# Fitting a minibinder to a cyanovirin-N domain

A leucine sits on a loop of this target, between an arginine and a glycine, offering a greasy side chain amid polar neighbours. The target is a cyanovirin-N domain-containing protein from the fungus Coleophoma, and its designed partner is an 80-residue minibinder. Every structure here is predicted, and every verdict on binding comes from scoring those predicted interfaces, not from measurement.

Target sequence: MRSFAFTVATILSTLALSQADGGFYTACDPSTFSYQRNYTGRLGFSVTLHGWLSGECEAADGTYTNSTVDLSSCIMNNDANLSWKANGSFVNTCQCDIASLPQLCCTCDTATNAEKSGVCIDLNDQVASMGGQLGCPNVSS

Starting binder: NPDKANANIAYVVISNYIKSDKEYTEEEIKEIAEEIKLGLKLLIKGKRIDDAKSFFNALKTKKNLRGVYDILLESEFTVQ

The two are predicted to dock like this:
């Protein structure tokens, strides 16, 4: 009688893949970071606004490489409250800077079309460097 | 409010033109003039008249965009 039941099925646990939350601020060189709002398209047709966070992050080989992420794909403004949301398009209603990095601090429109300043979100909560590539891997829709 | 959103988009587009020192061809200047004219109208419709005035005056003094300013004047475009 031999008990060789192996928990091979337990190796299928996907635990590690969901642990890439945030952490860019220690994985990258904060002194190299910039934030720029720009656009693609043309007025009168289709215009998409972008909120580019760029900086140098440690790649898998240990060298630092430049990477960018469009924070507009990661953050939503809801009544002058910033939250993590896929394709949240917060740049349409917020003007921001990174003077207090890892905070992104903005002046945003409220639901009543007023403006509120001092609206901040800690980018280190969800912005990660994945082998030197900036992203928001765990932000859901 | 679509007017506020459109004014914000117009602000971003025009401010990017103002920040750039890129040299443009005559054909590009004509296209940019049409785009900036629309953007100034969107700013005004969105109640951002002071921004529209500031941008219009900036076009006058910016070398790479002076052609845009001249086209707008020839079309009798004004900002109140």
């Amino acid at each position: 009688m031999r008990s060789f039941a192996f928990t091979v099925a337990t190796i299928l646990s996907t635990l590690a893949l969901s642990q890439a939350d945030g952490g860019f601020y220690t994985a990258c060189d904060p002194s190299t970071f910039s934030y720029q709002r720009n656009y693609t398209g043309r007025l009168g047709f289709s215009v998409t606004l972008h909120g580019w966070l760029s900086g140098e992050c440690e790649a898998a080989d240990g060298t630092y490489t430049n990477s960018t992420v469009d924070l507009s794909s990661c953050i939503m403004n809801n009544d002058a409250n910033l939250s993590w949301k896929a394709n949240g398009s917060f740049v349409n209603t917020c003007q921001c800077d990174i003077a207090s990095l890892p905070q992104l601090c903005c002046t945003c429109d409220t639901a009543t079309n007023a403006e509120k300043s001092g609206v901040c979100i800690d980018l280190n909560d969800q912005v990660a460097s994945m082998g030197g590539q900036l992203g928001c891997p765990n932000v859901s829709s | 409010n679509p007017d506020k959103a459109n004014a914000n988009i117009a602000y971003v587009v025009i401010s990017n033109y103002i920040k750039s020192d890129k040299e443009y061809t005559e054909e590009e200047i004509k296209e940019i003039a049409e785009e900036i004219k629309l953007g100034l109208k969107l700013l005004i419709k969105g109640k951002r008249i002071d921004d529209a005035k500031s941008f219009f005056n900036a076009l006058k003094t910016k070398k790479n965009l002076r052609g845009v300013y001249d086209i707008l004047l020839e079309s009798e475009f004004t900002v109140q």

That leucine is the target's Leu43, which shares its loop with Arg42 and Gly44. The site continues across strand residues Arg37, Asn38, Tyr39, Val47, Leu49, Asp109, Asn113 and Glu115, and helical residues Asn92 and Thr93. The binder meets it with helices 1 and 2. Each candidate carries substitutions in the binder and is compared with the best design so far.

## Helix 1 and the target's strands

What happens with Lys4Leu + Asn16Asp + Glu35Gln?

Prediction: this candidate roughly matches the starting design in silico and is not kept. Leu4 still rests against the target's Asp109 and Asn113, but cannot form lysine's salt bridge to Asp109. Positions 16 and 35 keep their contacts. New hydrogen bonds from the binder's Asn8 to the target's Arg37 and Val91 backbone may offset the lost bridge.

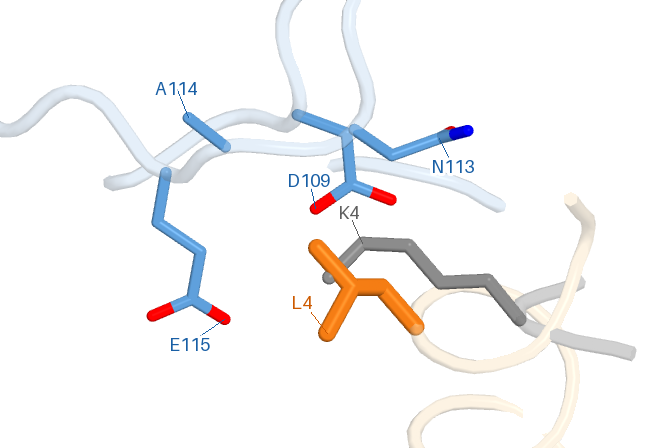
Lys4Leu near Asp109, Asn113 and Glu115, with the old side chain gray, the new one orange and target residues blue. These views use one predicted model apiece and draw its polar contacts as dashes; only those that persist from model to model count as bonds in the text.

How does Lys4Glu + Val12Met fare?

Prediction: it underperforms badly in silico, with no reliable placement on the target. Glutamate would put negative charge beside the target's Asp109, and methionine is longer than the valine nestled against the target's Arg37, Asn38 and Leu49. Either could be responsible.

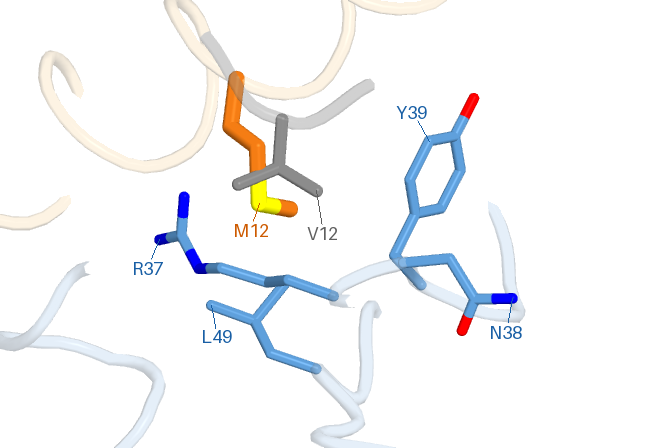
Val12Met with the target's Arg37, Asn38, Tyr39 and Leu49.

## The target's loop and its surroundings

What does Leu38Gln do in helix 2?

Prediction: the candidate underperforms the starting design in silico. The binder's Leu38 packs against the target's Leu43, whereas glutamine hydrogen bonds to the backbone of Gly44 instead. That polar bond seems a poor trade for burying two hydrocarbon side chains together.

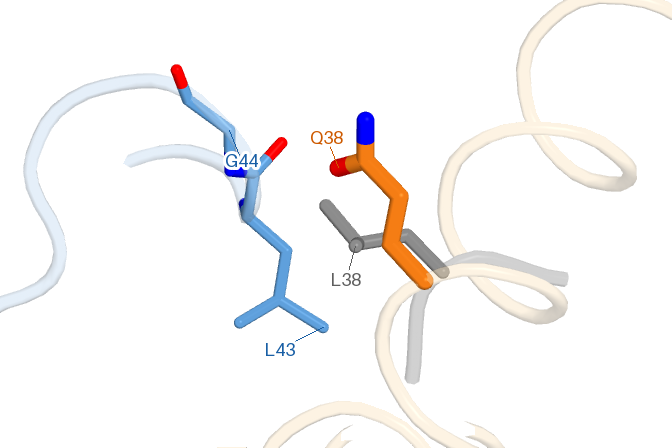
Leu38Gln beside the target's Leu43 and Gly44.

And Asn8Thr + Val12Gln, in helix 1?

Prediction: it underperforms by a wide margin in silico, and its binding pose is uncertain. Threonine may not reach the target's Asn92 backbone as asparagine does, while glutamine brings a polar amide toward the target's Leu49. The two effects cannot be separated.

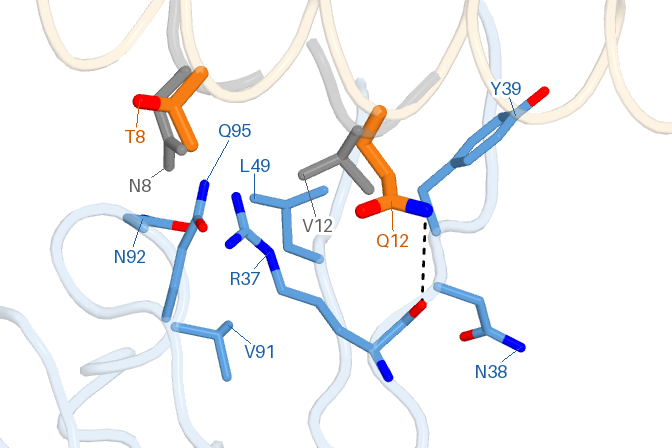
Val12Gln and Asn8Thr near the target's Arg37, Leu49 and Asn92.

Where does Asn1Ser + Lys19Ala + Glu31Asp land?

Prediction: it outperforms the starting design in silico and becomes the best design so far. Asn1 only grazes the target's Asn113, but Ser1 hydrogen bonds to it through the binder's backbone. Glu31 likewise only brushes the target's Arg42, while Asp31 makes a salt bridge and a backbone hydrogen bond with it. Position 19 has no steady contact either way. Firmer attachments at both edges may explain the gain, though no single substitution can be credited.

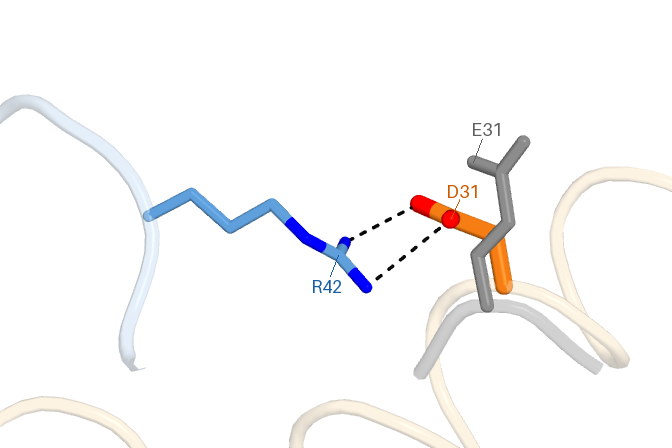
Glu31Asp next to the target's Arg42.

What comes of Ala10Ser + Glu34Ala + Leu38Ile?

Prediction: this trio underperforms the new best design in silico. Ser10 presses closer to the target's Leu43, Ile38 touches Leu43 and Gly44, and Ala34 gives up a faint contact with Arg42. Meanwhile, the binder's Leu42 loses Leu43 and its Asn16 loses Asn38. The new contacts may be displacing more useful ones.

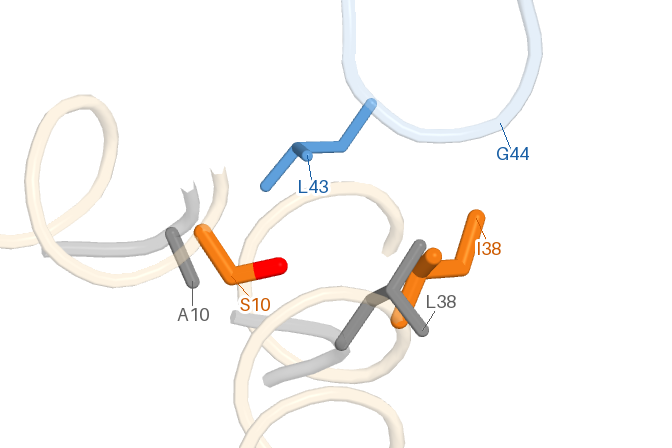
Leu38Ile and Ala10Ser around the target's Leu43 and Gly44.

## Along helix 1

What is the effect of Tyr11Ser + Ala58Ser + Lys63Asp?

Prediction: the candidate underperforms in silico. Tyr11 only skims the target's Arg37 and serine loses that touch, while positions 58 and 63 have no lasting target contact. The binder's Leu42 also slips off Leu43. Direct contacts explain little here, so the cause may lie within the binder's own fold.

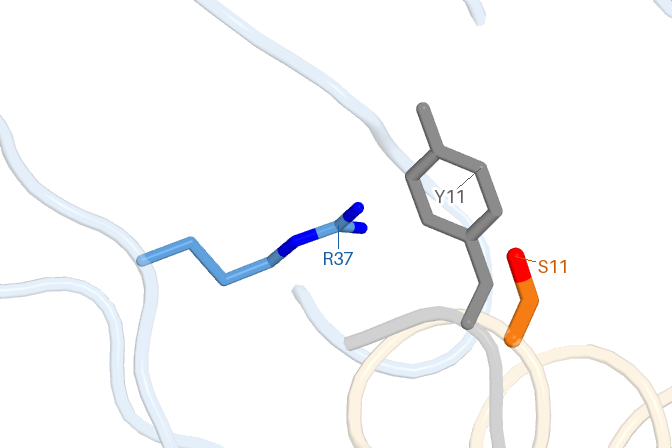
Tyr11Ser near the target's Arg37.

How about Asn8Arg + Glu35Asp?

Prediction: in silico, the pair underperforms the best design so far. Arg8 keeps the bond to the target's Asn92 backbone, engages Thr93, and forms salt bridges with Asp109 and Glu115. Asp35 retains the salt bridge that Glu35 now makes with the target's Arg42, but loses its packing on the loop and its hydrogen bond to the Leu43 backbone. The binder's Asp31 also loses its backbone bond to Arg42. A looser hold on the loop plausibly outweighs arginine's additions.

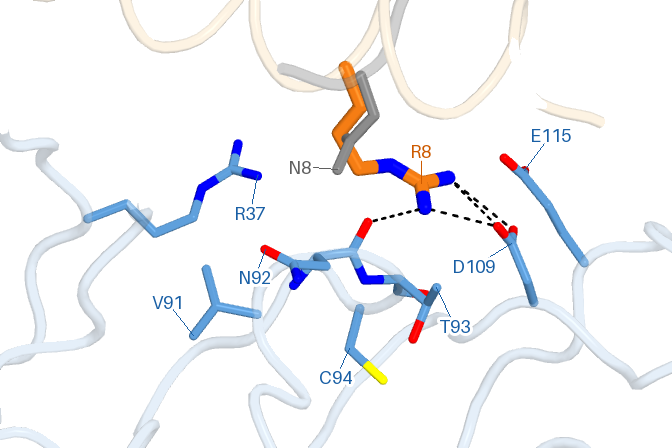
Asn8Arg among the target's Asn92, Thr93, Asp109 and Glu115.

What follows from Ile9Met + Val12Glu?

Prediction: it underperforms in silico. Met9 covers the target's Val47 and Leu49 as isoleucine does. Glu12 gains a salt bridge with Arg37 but loses contact with Asn38, and the binder's Asn16 and Leu42 lose some packing too. A charge next to the target's Leu49 may cost more than the bridge returns.

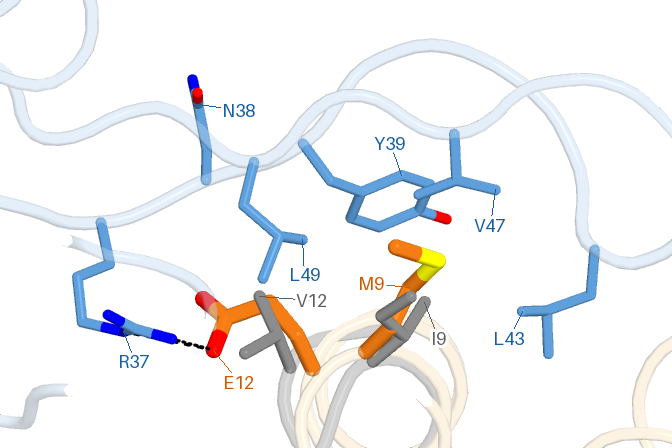
Val12Glu and Ile9Met with the target's Arg37, Val47 and Leu49.

How does Ser1Thr + Val13Leu compare?

Prediction: it underperforms heavily in silico. Thr1 keeps the backbone bond to the target's Asn113, and Leu13 touches the target's Tyr39 and Leu43 just as valine does. The contacts do not account for the drop, although leucine could be too bulky for this spot.

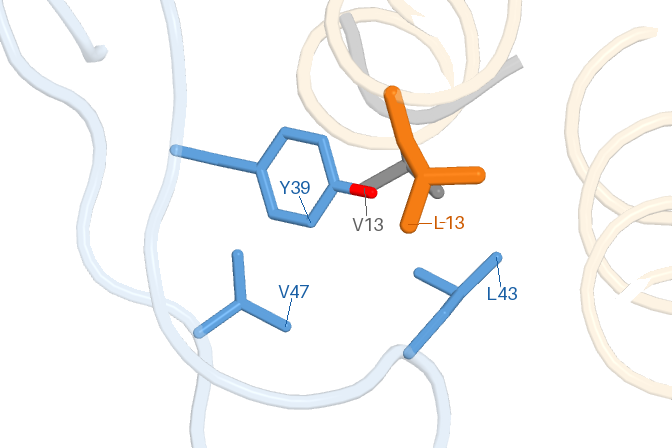
Val13Leu against the target's Tyr39, Leu43 and Val47.

What about Val13Leu + Asn16His + Glu35Asp?

Prediction: this combination greatly underperforms in silico, yielding no dependable pose. It enlarges the side chains at 13 and 16, both of which lie against the target's Tyr39, and shortens the one that reaches the Leu43 backbone. Any of these could unsettle the fit.

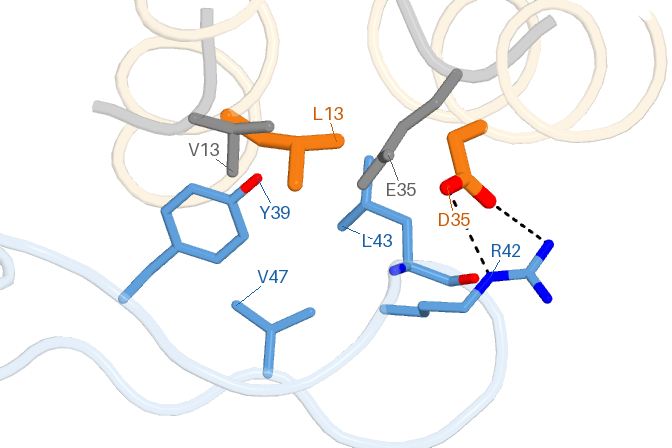
Glu35Asp and Val13Leu near the target's Tyr39, Arg42 and Leu43.

What does Val13Asp do alone?

Prediction: it severely underperforms in silico, and the binder cannot be placed with confidence. Aspartate would put a water-loving carboxylate where valine meets the target's Tyr39 and Leu43. Taken with the leucine candidates, this suggests that position 13 needs to be both nonpolar and compact.

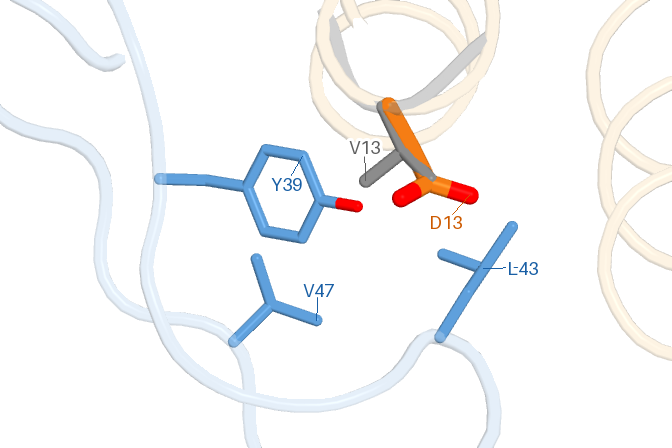
Val13Asp laid onto the earlier design's pose, with the target's Tyr39, Leu43 and Val47.

## The edges of helix 1

How does Ser15Glu + Lys22Glu turn out?

Prediction: it outperforms the best design so far in silico, and both substitutions carry forward. Ser15 has no steady partner, but the longer, acidic Glu15 forms a salt bridge with the target's Arg37. Loop position 22 stays out of contact, and the binder's Asn8 adds a hydrogen bond to Asp109. Pairing with Arg37 while leaving Val12 intact is a plausible benefit, though Glu15 is never tested alone.

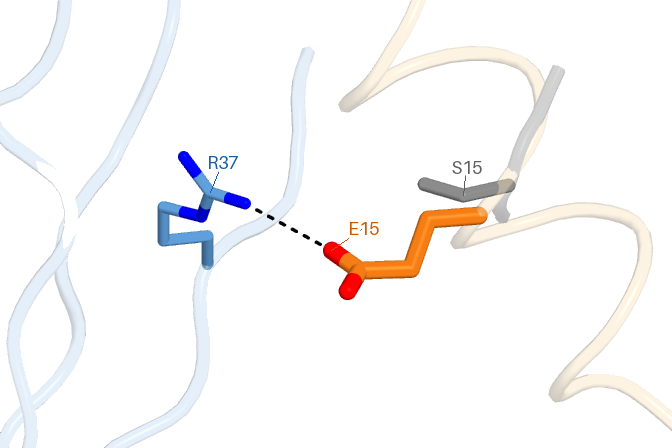
Ser15Glu beside the target's Arg37.

What changes with Ala5Leu?

Prediction: the candidate outperforms the current leader in silico and takes its place. Alanine makes no steady target contact, whereas leucine reaches out to pack against the target's Asn92. The added buried surface probably drives the gain, which comes even though the binder's Ser1 loses its bond to Asn113.

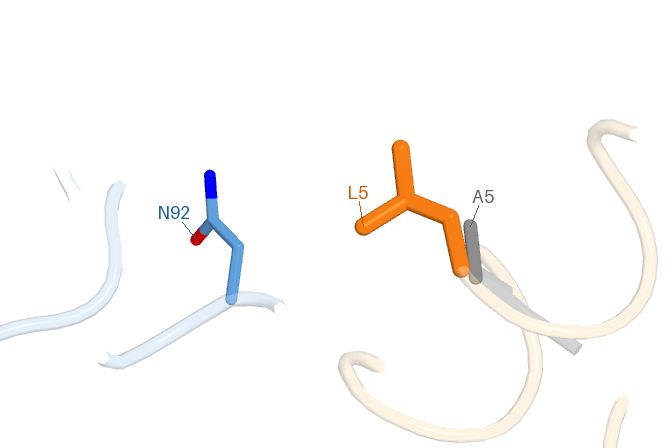
Ala5Leu next to the target's Asn92.

## The acidic patch and the target's loop

What is the result of Lys4Thr + Glu35Trp?

Prediction: it underperforms sharply in silico. Lys4 now bridges to the target's Asp109 and Glu115, while short, neutral threonine hardly reaches that patch. Trp35 leans on the target's Arg42 but forfeits the salt bridge and all contact with Leu43, and the binder's Asp31 loses its backbone bond. Weakening both ends of the interface together probably explains the fall.

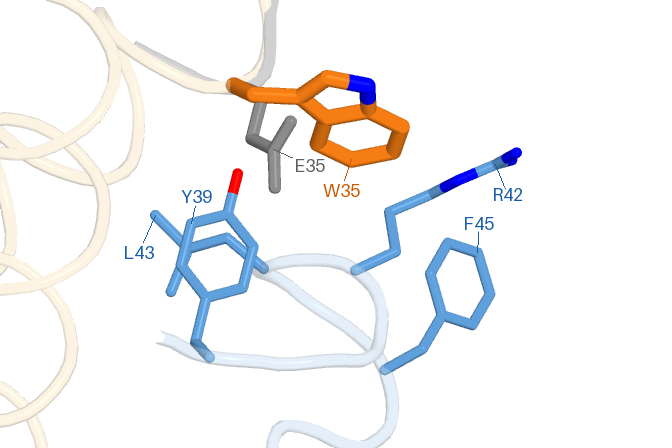
Glu35Trp near the target's Tyr39, Arg42, Leu43 and Phe45.

And Leu5Phe + Val12Ile + Glu35Asp?

Prediction: in silico it underperforms by a long way. Phe5 still packs on the target's Asn92, but Ile12 loses Asn38, and Asp35 again keeps only its salt bridge to Arg42. The binder's Lys4 stops packing on Asp109 and Asn113, and its Asn8 lets go of Asp109. Bulkier residues may be shifting helix 1, but blame cannot be assigned individually.

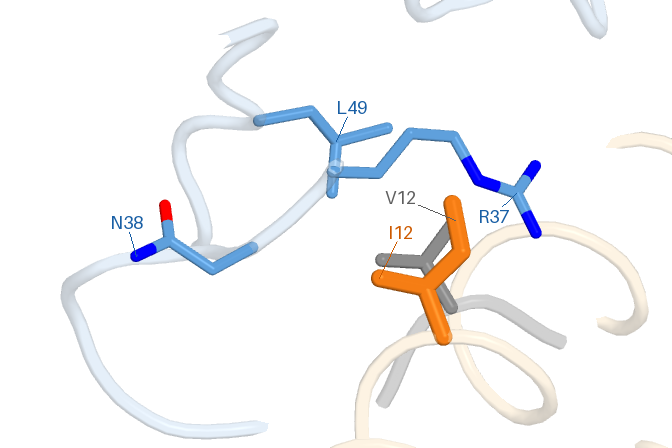
Val12Ile with the target's Arg37, Asn38 and Leu49.

## Around Arg42 and Leu43

What does Ala10Val bring?

Prediction: it underperforms the best design so far in silico. Valine turns alanine's glancing touch on the target's Leu43 into real packing, but the binder's Leu42 loses its own contact there. The same exchange accompanies Ser10, suggesting that anything larger than alanine crowds the target's leucine.

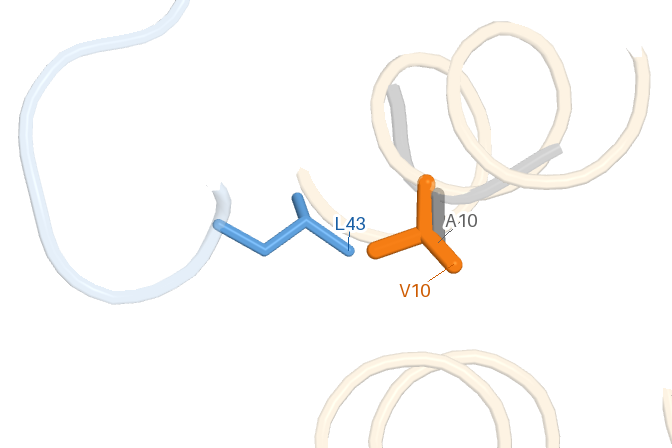
Ala10Val beside the target's Leu43.

How does Asp31Asn perform?

Prediction: it is about level with the best design so far in silico and is not adopted. By now Asp31 holds the target's Arg42 through a binder backbone hydrogen bond, without the earlier salt bridge. Asparagine preserves that bond, so the charge appears dispensable in this setting.

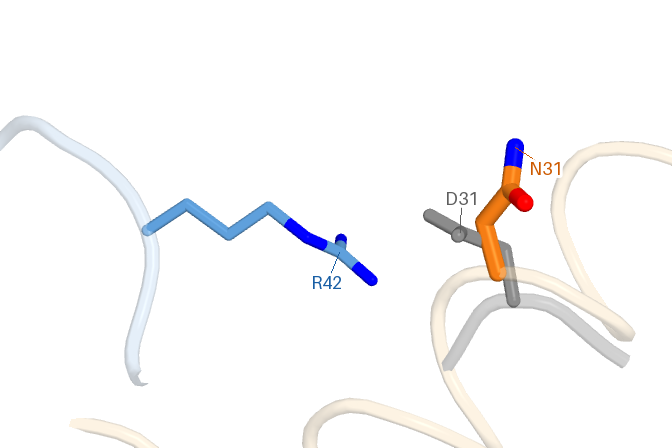
Asp31Asn next to the target's Arg42.

What happens with Leu42Pro?

Prediction: the candidate underperforms drastically in silico. Position 42 loses its packing on the target's Leu43, and so does the binder's Leu38. Proline lacks the backbone amide hydrogen that a helix relies on, so it probably distorts helix 2 as well as removing a greasy contact.

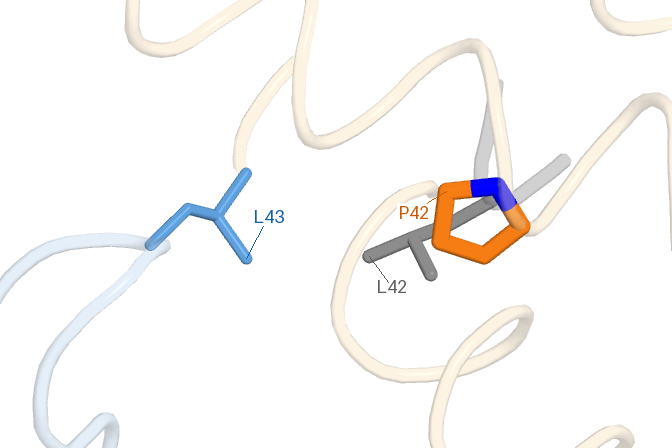
Leu42Pro near the target's Leu43.

## What this target wants

The best design overall carries Asn1Ser + Ala5Leu + Ser15Glu + Lys19Ala + Lys22Glu + Glu31Asp. It far outperforms the starting design in silico, with a confidently predicted interface.

Final binder: SPDKLNANIAYVVIENYIASDEEYTEEEIKDIAEEIKLGLKLLIKGKRIDDAKSFFNALKTKKNLRGVYDILLESEFTVQ

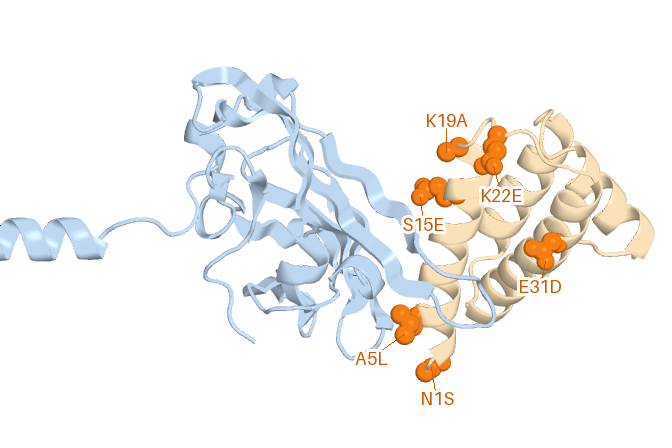
The final complex, with the target pale blue, the binder pale orange and side chains that differ from the start as orange spheres.

The predictions favor a close-fitting nonpolar centre. The binder's Val13, Leu38 and Leu42 surround the target's Leu43, with a small Ala10 leaving them room. The binder's Ile9 and Val12 cover the target's Leu49, and every candidate that replaces either valine does worse, though mostly alongside other changes.

At the edges, the predictions favor side chains with the right reach. Glu35 pairs with the target's Arg42 and also reaches the Leu43 backbone, which aspartate fails to do. Position 31 can be aspartate or asparagine. The best design also sets Glu15 against the target's Arg37, Leu5 and Asn8 against Asn92, and Lys4 against Asp109 and Glu115, although one candidate holds level without that lysine.

The models argue against charge or extra bulk at binder positions 12 and 13, a larger residue at 10, a polar one at 38, aspartate or tryptophan at 35, and proline at 42. Here a new contact tends to help when the packing around the target's Leu43 stays in place.